Following a nanobody's mutations against a helix-turn-helix protein

The target is a helix-turn-helix domain-containing protein from an unclassified Novosphingobium, possibly just one domain of it: MKNPMINSQLLAEQPDCASDFSKPLTLRISDVQRMTGLGRTKIYKLITNGELSIIKIGRATLIPLSSLEALLVRGQQHRS

The starting binder is a nanobody of 117 residues: QVQLVESGGGLVQAGDSLRLSCAASGRTDYIDDMGWFRQAPGKERERVASIDIDDGETDYADSVKGRFTISRDNAKRTLYLQMNTLKPEDTAVYYCAAFDAFGNDYWGQGTQVTVSS

The two are predicted to dock like this:
Amino acid sequence: MKNPMINSQLLAEQPDCASDFSKPLTLRISDVQRMTGLGRTKIYKLITNGELSIIKIGRATLIPLSSLEALLVRGQQHRS
Amino acid sequence: QVQLVESGGGLVQAGDSLRLSCAASGRTDYIDDMGWFRQAPGKERERVASIDIDDGETDYADSVKGRFTISRDNAKRTLYLQMNTLKPEDTAVYYCAAFDAFGNDYWGQGTQVTVSS
């Protein structure tokens, strides 16, 4: 195993969850913006490229938390 | 507080071009991104194009790639949408939007674009 940062990742991968329970299942795009520091255009590009999933519920466009977590894991790994 | 005013909409024929403008005023210092959205009658609002204010990176919906170009003029605080090869399915109210670093969005009143066949 070449990942000495497992404990750091566990601490860093726990987003501050709102309301009744510790983690939301889905996020609004504005939530992703606040949580990641990414601008709206970069988030849209990630959606367009298929790197972030979306769910449409009525008029709401939501991003599954698992999709964001997977993106962040990929972004931390630099492979040759 | 950010105010956005769109202009340039109208009635055109399929294949025509049209350029939309959006004048931004107020507290624009915190705006990270701007974009164009559209809503056809009975449909949900959809993203058309967006631009990162700092580095100029753009993103387009698949339905408009190659036909529409988003751009801006920093000195004039103006956002543009050049729409070429217009199709009847492009008929919608087009909205200018701005997004700040805090997750807030600001919207114009919209401008109608109607493309007849």

Residues are numbered sequentially along each chain, without an antibody numbering scheme. The site on the target is mostly helical, comprising S30, Q33, R34, R40, T41, K42, Y44, K45 and T48, with K56 on a strand and G37, L38, G39, G58 and R59 in loops.

Every structure and outcome here is a computer prediction, not a measurement. Each variant is built on, and compared with, the best design so far, called the working design. Mutations are always in the binder.

The first variant pairs M34H in CDR1 with F99E in CDR3. The starting design has no reliable placement on the target, so its residues have no contacts we can trust. The variant scores below it and is also unplaced. Losing two hydrophobic side chains may unsettle the nanobody, but contacts offer no explanation.

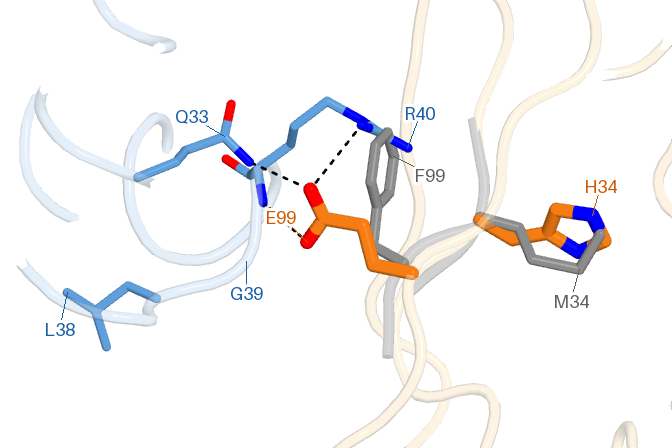
Binder mutations F99E and M34H near target Q33, L38, G39 and R40, with the old binder laid onto the new pose, old side chains gray, new ones orange and target residues blue. Each close-up shows one of several predicted models, with close polar atoms joined by dashes; the text goes by what most predictions agree on, which may be fewer bonds.

A101G removes a methyl group from CDR3. The variant scores about level with the start, still without a dependable pose, and is not kept.

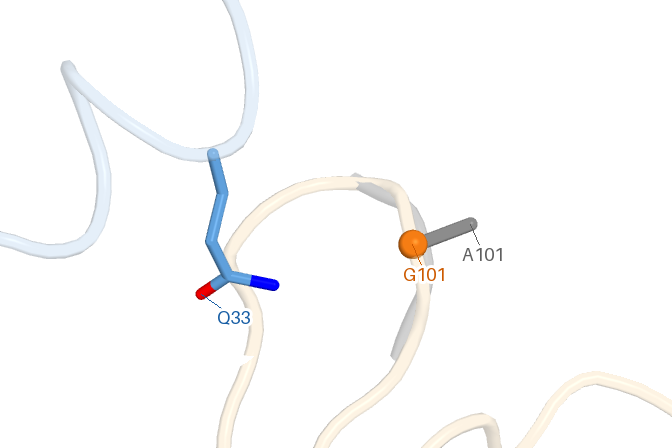
Binder mutation A101G beside target Q33.

In CDR2, T58L trades a small polar side chain for a larger hydrophobic one. Predicted binding is essentially unchanged, and the placement stays uncertain.

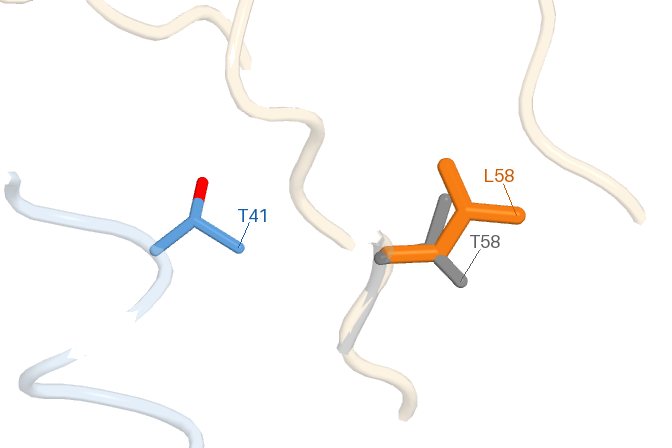
Binder mutation T58L with target T41.

D52I replaces an acid in CDR2 with a branched hydrocarbon. This is expected to be a weaker binder. Giving up negative charge could be costly against a site rich in lysine and arginine, though there is no credible pose to check.

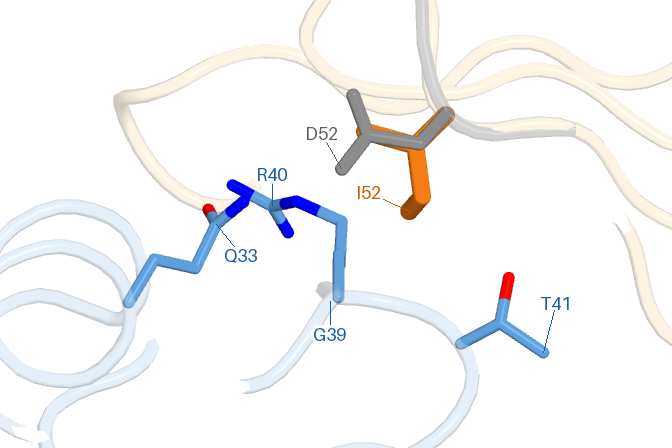
Binder mutation D52I near target Q33, G39, R40 and T41, with the old binder laid onto the new pose.

The next variant trims a CDR2 side chain with T58S and adds positive charge to CDR3 with G103K. It scores below the start and remains unplaced. The lysine might be repelled by the basic site, but the two effects cannot be separated.

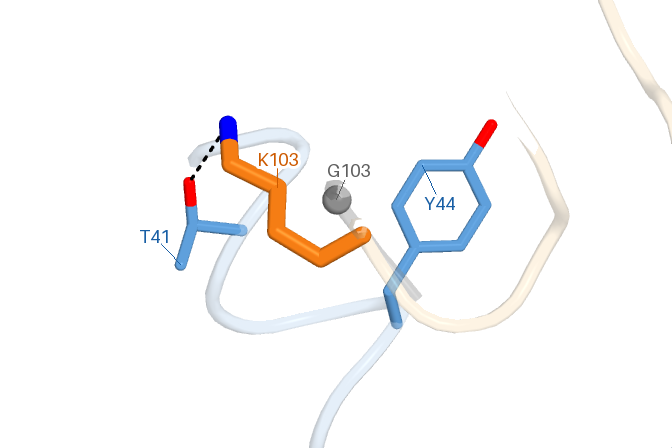
Binder mutation G103K near target T41 and Y44, with the old binder laid onto the new pose.

I51L and T58D in CDR2 come with D100M in CDR3, in effect moving an acid between loops. The result is roughly a tie, again with no settled pose. The starting sequence remains the working design.

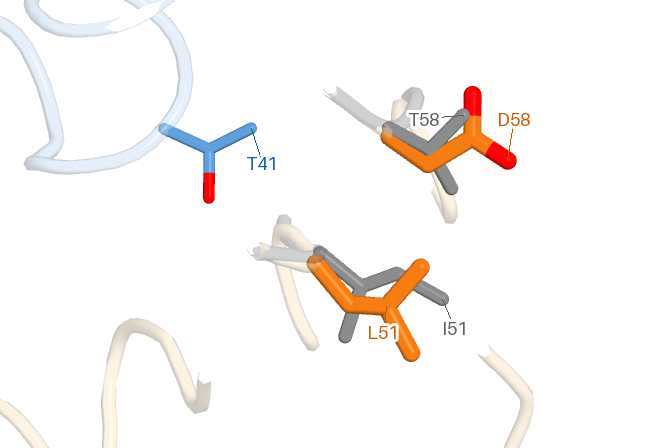
Binder mutations T58D and I51L with target T41.

F102Q exchanges an aromatic ring in CDR3 for a polar amide. The variant scores far above the start and becomes the working design. The nanobody now has a well-defined pose, in which its Q102 hydrogen bonds through the backbone to target R34. A backbone bond does not itself require glutamine, so it cannot fully explain the gain. Perhaps a polar side chain suits the surroundings of this arginine, or lets the loop take a better shape.

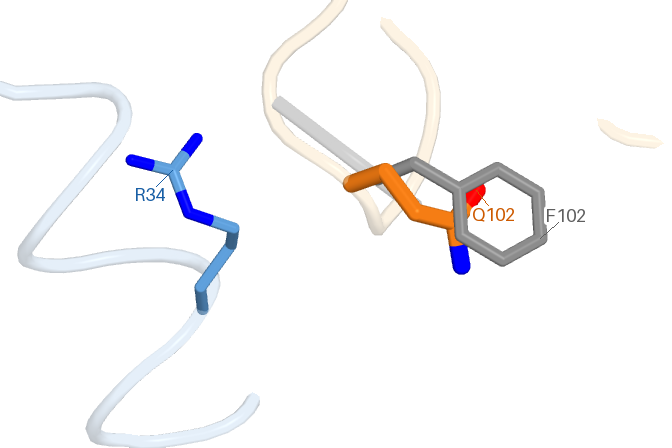
Binder mutation F102Q beside target R34.

With Q102 carried forward, the next variant combines D59E and G103Y. Binder D59, in CDR2, rests against target Y44 and K45 and hydrogen bonds to T48, while binder G103 grazes target S30, Q33, R34 and R40. A much weaker binder is predicted, and the pose is no longer reliable. Tyrosine may be too bulky for the glycine's place, although the longer acid could also contribute.

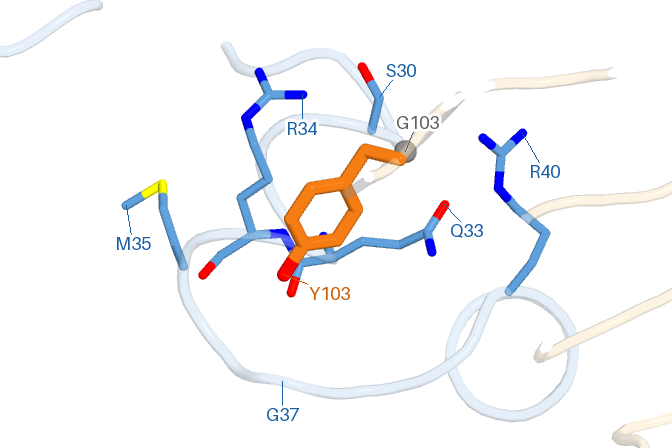
Binder mutation G103Y laid onto the earlier design's pose, among target S30, Q33, R34, M35, G37 and R40.

D33K, I51H and D52E change CDR1 and CDR2 together. Binder D33 lies against target G39, R40 and T41, hydrogen bonding to the backbone of the last two and to the T41 side chain. Binder I51 and D52 each make a backbone hydrogen bond to target T41, and D52 also forms a salt bridge with target K42. The variant scores far below the working design and loses its placement. Lysine cannot accept hydrogen bonds as aspartate does, making D33K a plausible cause, though not an isolated one.

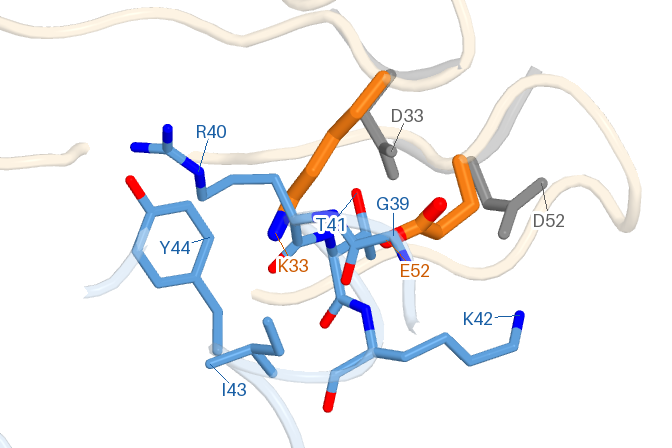
Binder mutations D33K and D52E laid onto the earlier design's pose, with target G39, R40, T41, K42, I43 and Y44.

F99T and D100I alter neighbours in CDR3, where F99 leans on target R40 and D100 makes a backbone hydrogen bond to target Q33. Predicted binding falls sharply, leaving no trustworthy pose. Threonine probably covers less of the arginine than a ring does, and isoleucine may distort the loop. Either could be responsible.

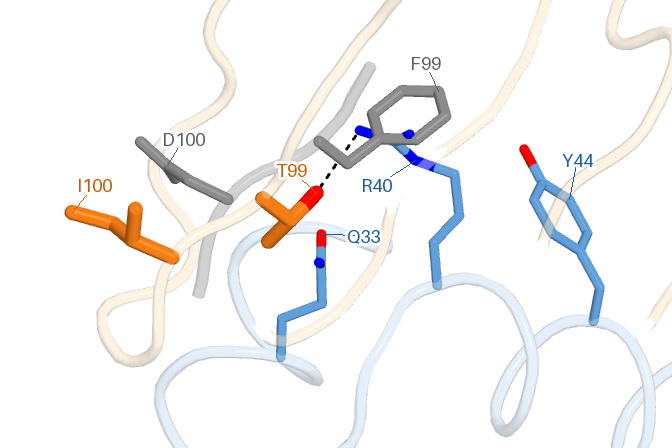
Binder mutations F99T and D100I near target Q33, R40 and Y44.

D33W, on its own, replaces the aspartate that hydrogen bonds to target R40 and T41. This variant is expected to be a far weaker binder, and it cannot be placed with confidence. The aspartate sits where a target helix begins, and exposed backbone NH groups at such positions favor a small, negatively charged acceptor. Tryptophan offers bulk and no such acceptor, which likely explains the loss.

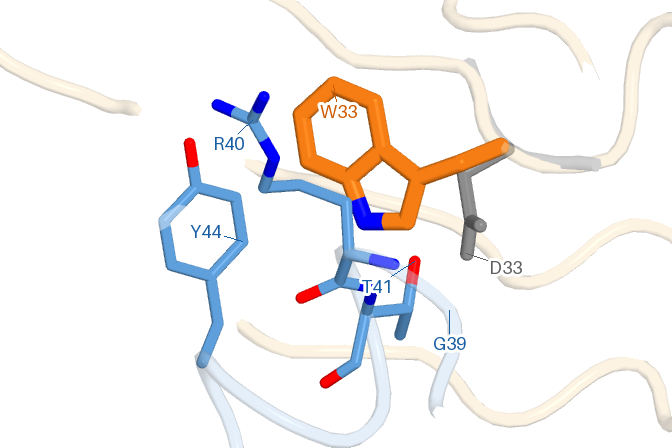
Binder mutation D33W laid onto the earlier design's pose, near target G39, R40, T41 and Y44.

D52Q puts a neutral, slightly longer side chain in place of the acid paired with target K42. The variant scores well below the working design, a large drop that also leaves the pose uncertain. Glutamine is polar but cannot form a salt bridge, so charge probably matters here. Length may matter too, since the earlier variant with glutamate also fared badly, albeit alongside other mutations.

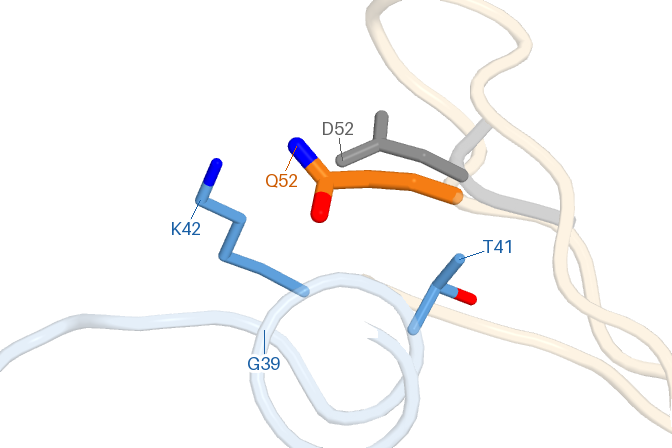
Binder mutation D52Q with target G39, T41 and K42.

S50T, D52K and Q102N arrive together. Binder S50, in CDR2, hydrogen bonds to target T41 and touches Y44, while binder D52 and Q102 engage target K42 and R34 respectively. The prediction is for much weaker binding, without a dependable pose. Setting a lysine opposite target K42 is the likeliest problem, given that merely neutralizing this position is so costly. We learn little about the other two mutations.

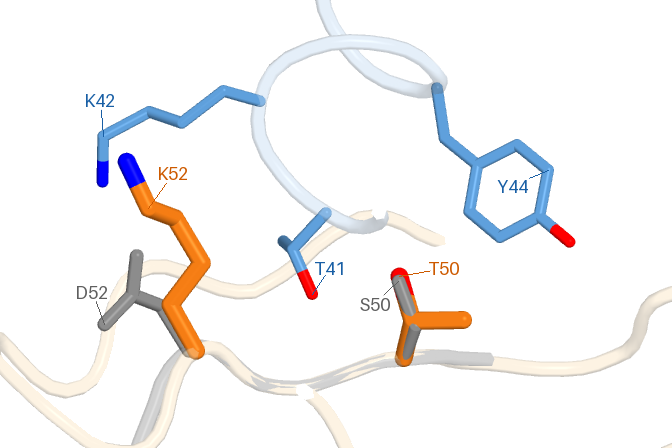
Binder mutations D52K and S50T laid onto the earlier design's pose, with target T41, K42 and Y44.

D33W returns, accompanied by A101N and G103N. Besides the aspartate's bonds to target R40 and T41, this affects light contacts from A101 to target Q33 and R34, and from G103 to those two plus target S30 and R40. The variant scores far lower and has no clear placement. D33W alone does comparable damage, so we can say only that the asparagines do not rescue it.

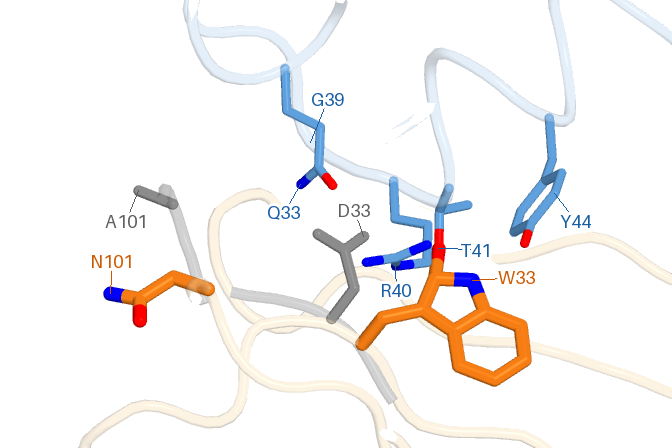
Binder mutations D33W and A101N near target Q33, G39, R40, T41 and Y44.

F99Y adds a hydroxyl to the ring lying against target R40. The variant scores below the working design. The tyrosine still rests on that arginine, and binder S50 gains packing against target T41, so the contacts do not account for the decline. The hydroxyl may simply lack a good partner.

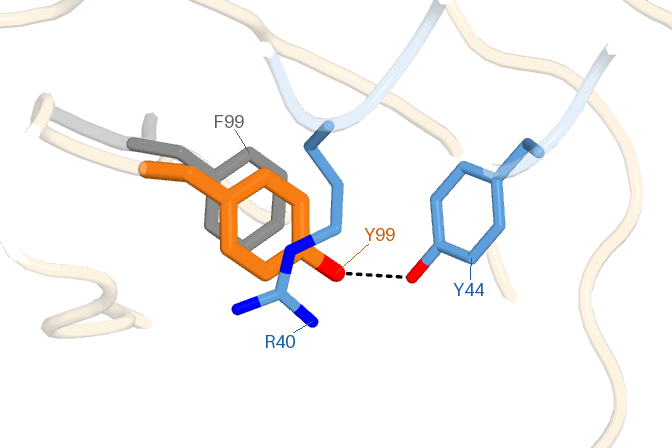
Binder mutation F99Y with target R40 and Y44.

S50T is now paired with D59L. The serine contacts target T41 and Y44, and the aspartate lies against target Y44 and K45 while hydrogen bonding to T48. This variant is expected to be a stronger binder and becomes the working design. Binder T50 keeps the serine's contacts, and L59 keeps the packing but gives up the hydrogen bond. Leucine plausibly suits the tyrosine ring and the hydrocarbon stem of the lysine better than an acid does, though neither mutation can take sole credit.

The interface also shifts elsewhere. Binder E57 gains a salt bridge with target K45, and binder D105 gains one with target R40. Binder E44 loses contact with target R59, and binder I51 and D52 lose their backbone bonds to target T41.

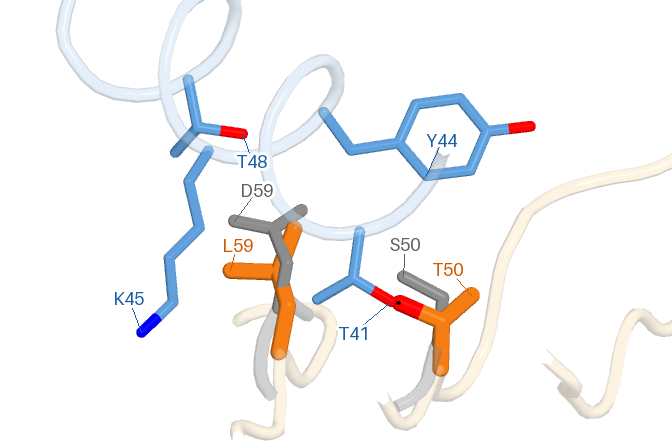
Binder mutations D59L and S50T with target T41, Y44, K45 and T48.

With T50 and L59 retained, the next variant adds T58I, A101L and D105E. Binder T58 makes a backbone hydrogen bond to target K45, A101 brushes target Q33 and R34, and D105, in CDR3, pairs with target R40. The variant scores above the working design and replaces it. Binder I58 loses the bond and only skims target K45, while L101 extends its light contacts to target G37, L38 and G39. Binder E105 keeps the salt bridge and now also packs against target R40. The longer side chains at 101 and 105 may fill out the interface, but their contributions are not isolated.

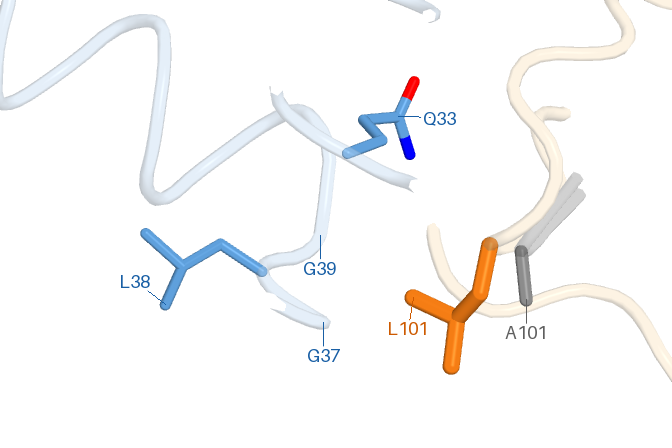
Binder mutation A101L near target Q33, G37, L38 and G39.

D32Q, E57K and D100N each replace an acid. Binder D32, in CDR1, lightly touches target G39 and R40, E57 in CDR2 forms salt bridges with target K42 and K45, and D100 bonds through the backbone to target Q33. A far weaker binder is predicted, with no reliable pose. Putting a lysine between two target lysines is a likely cause, as is the overall loss of negative charge.

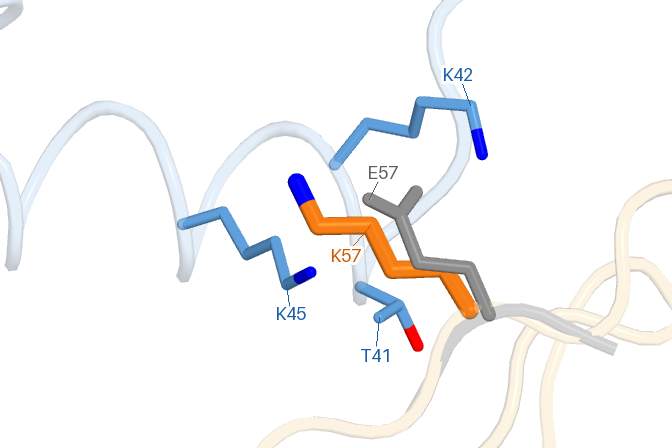
Binder mutation E57K laid onto the earlier design's pose, with target T41, K42 and K45.

Q102I substitutes a branched hydrophobic residue for the glutamine whose backbone bonds to target R34. The variant scores far below the working design. The hydrogen bond survives, so the contacts leave the drop unexplained. Since phenylalanine also does poorly here, the position may disfavor hydrophobic side chains.

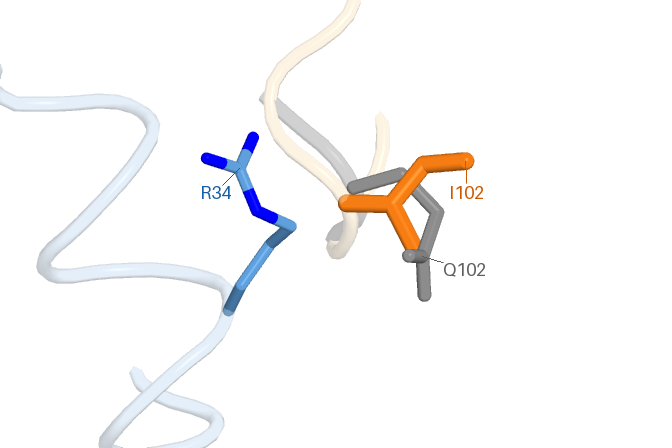
Binder mutation Q102I beside target R34.

The best design overall carries S50T, T58I, D59L, A101L, F102Q and D105E. It has a confidently modelled interface and is expected to be a far stronger binder than the start. Its sequence is: QVQLVESGGGLVQAGDSLRLSCAASGRTDYIDDMGWFRQAPGKERERVATIDIDDGEILYADSVKGRFTISRDNAKRTLYLQMNTLKPEDTAVYYCAAFDLQGNEYWGQGTQVTVSS

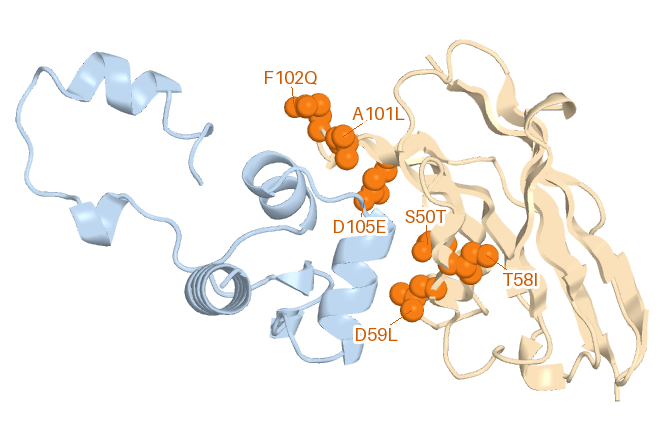
The whole final complex, with the target pale blue, the binder pale orange and side chains that differ from the start as orange spheres.

Against this target, the predictions favor acids placed to meet particular basic residues. Binder D52, D55 and E57 surround target K42, with E57 also reaching K45. Binder E105 pairs with target R40, and framework E44 with target K56. Binder D33 supplies a compact hydrogen bond acceptor at target R40 and T41. Single mutations support keeping the aspartates at 33 and 52, while the case for the other acids rests on contacts or combined changes.

Around target Y44, the predictions favor mostly hydrophobic packing, from binder L59, T50 and framework F37 and R47, with the small hydroxyl side chain at 50 also bonding to target T41. In CDR3, they prefer phenylalanine at 99 against target R40 and glutamine at 102, with backbone bonds from binder 100 and 102 to target Q33 and R34.

They disfavor tryptophan at binder position 33, loss of the acid at 52, tyrosine at 99, and phenylalanine or isoleucine at 102. On the weaker evidence of combined mutations, they also argue against enlarging binder G103 or adding lysines that face this already positive surface.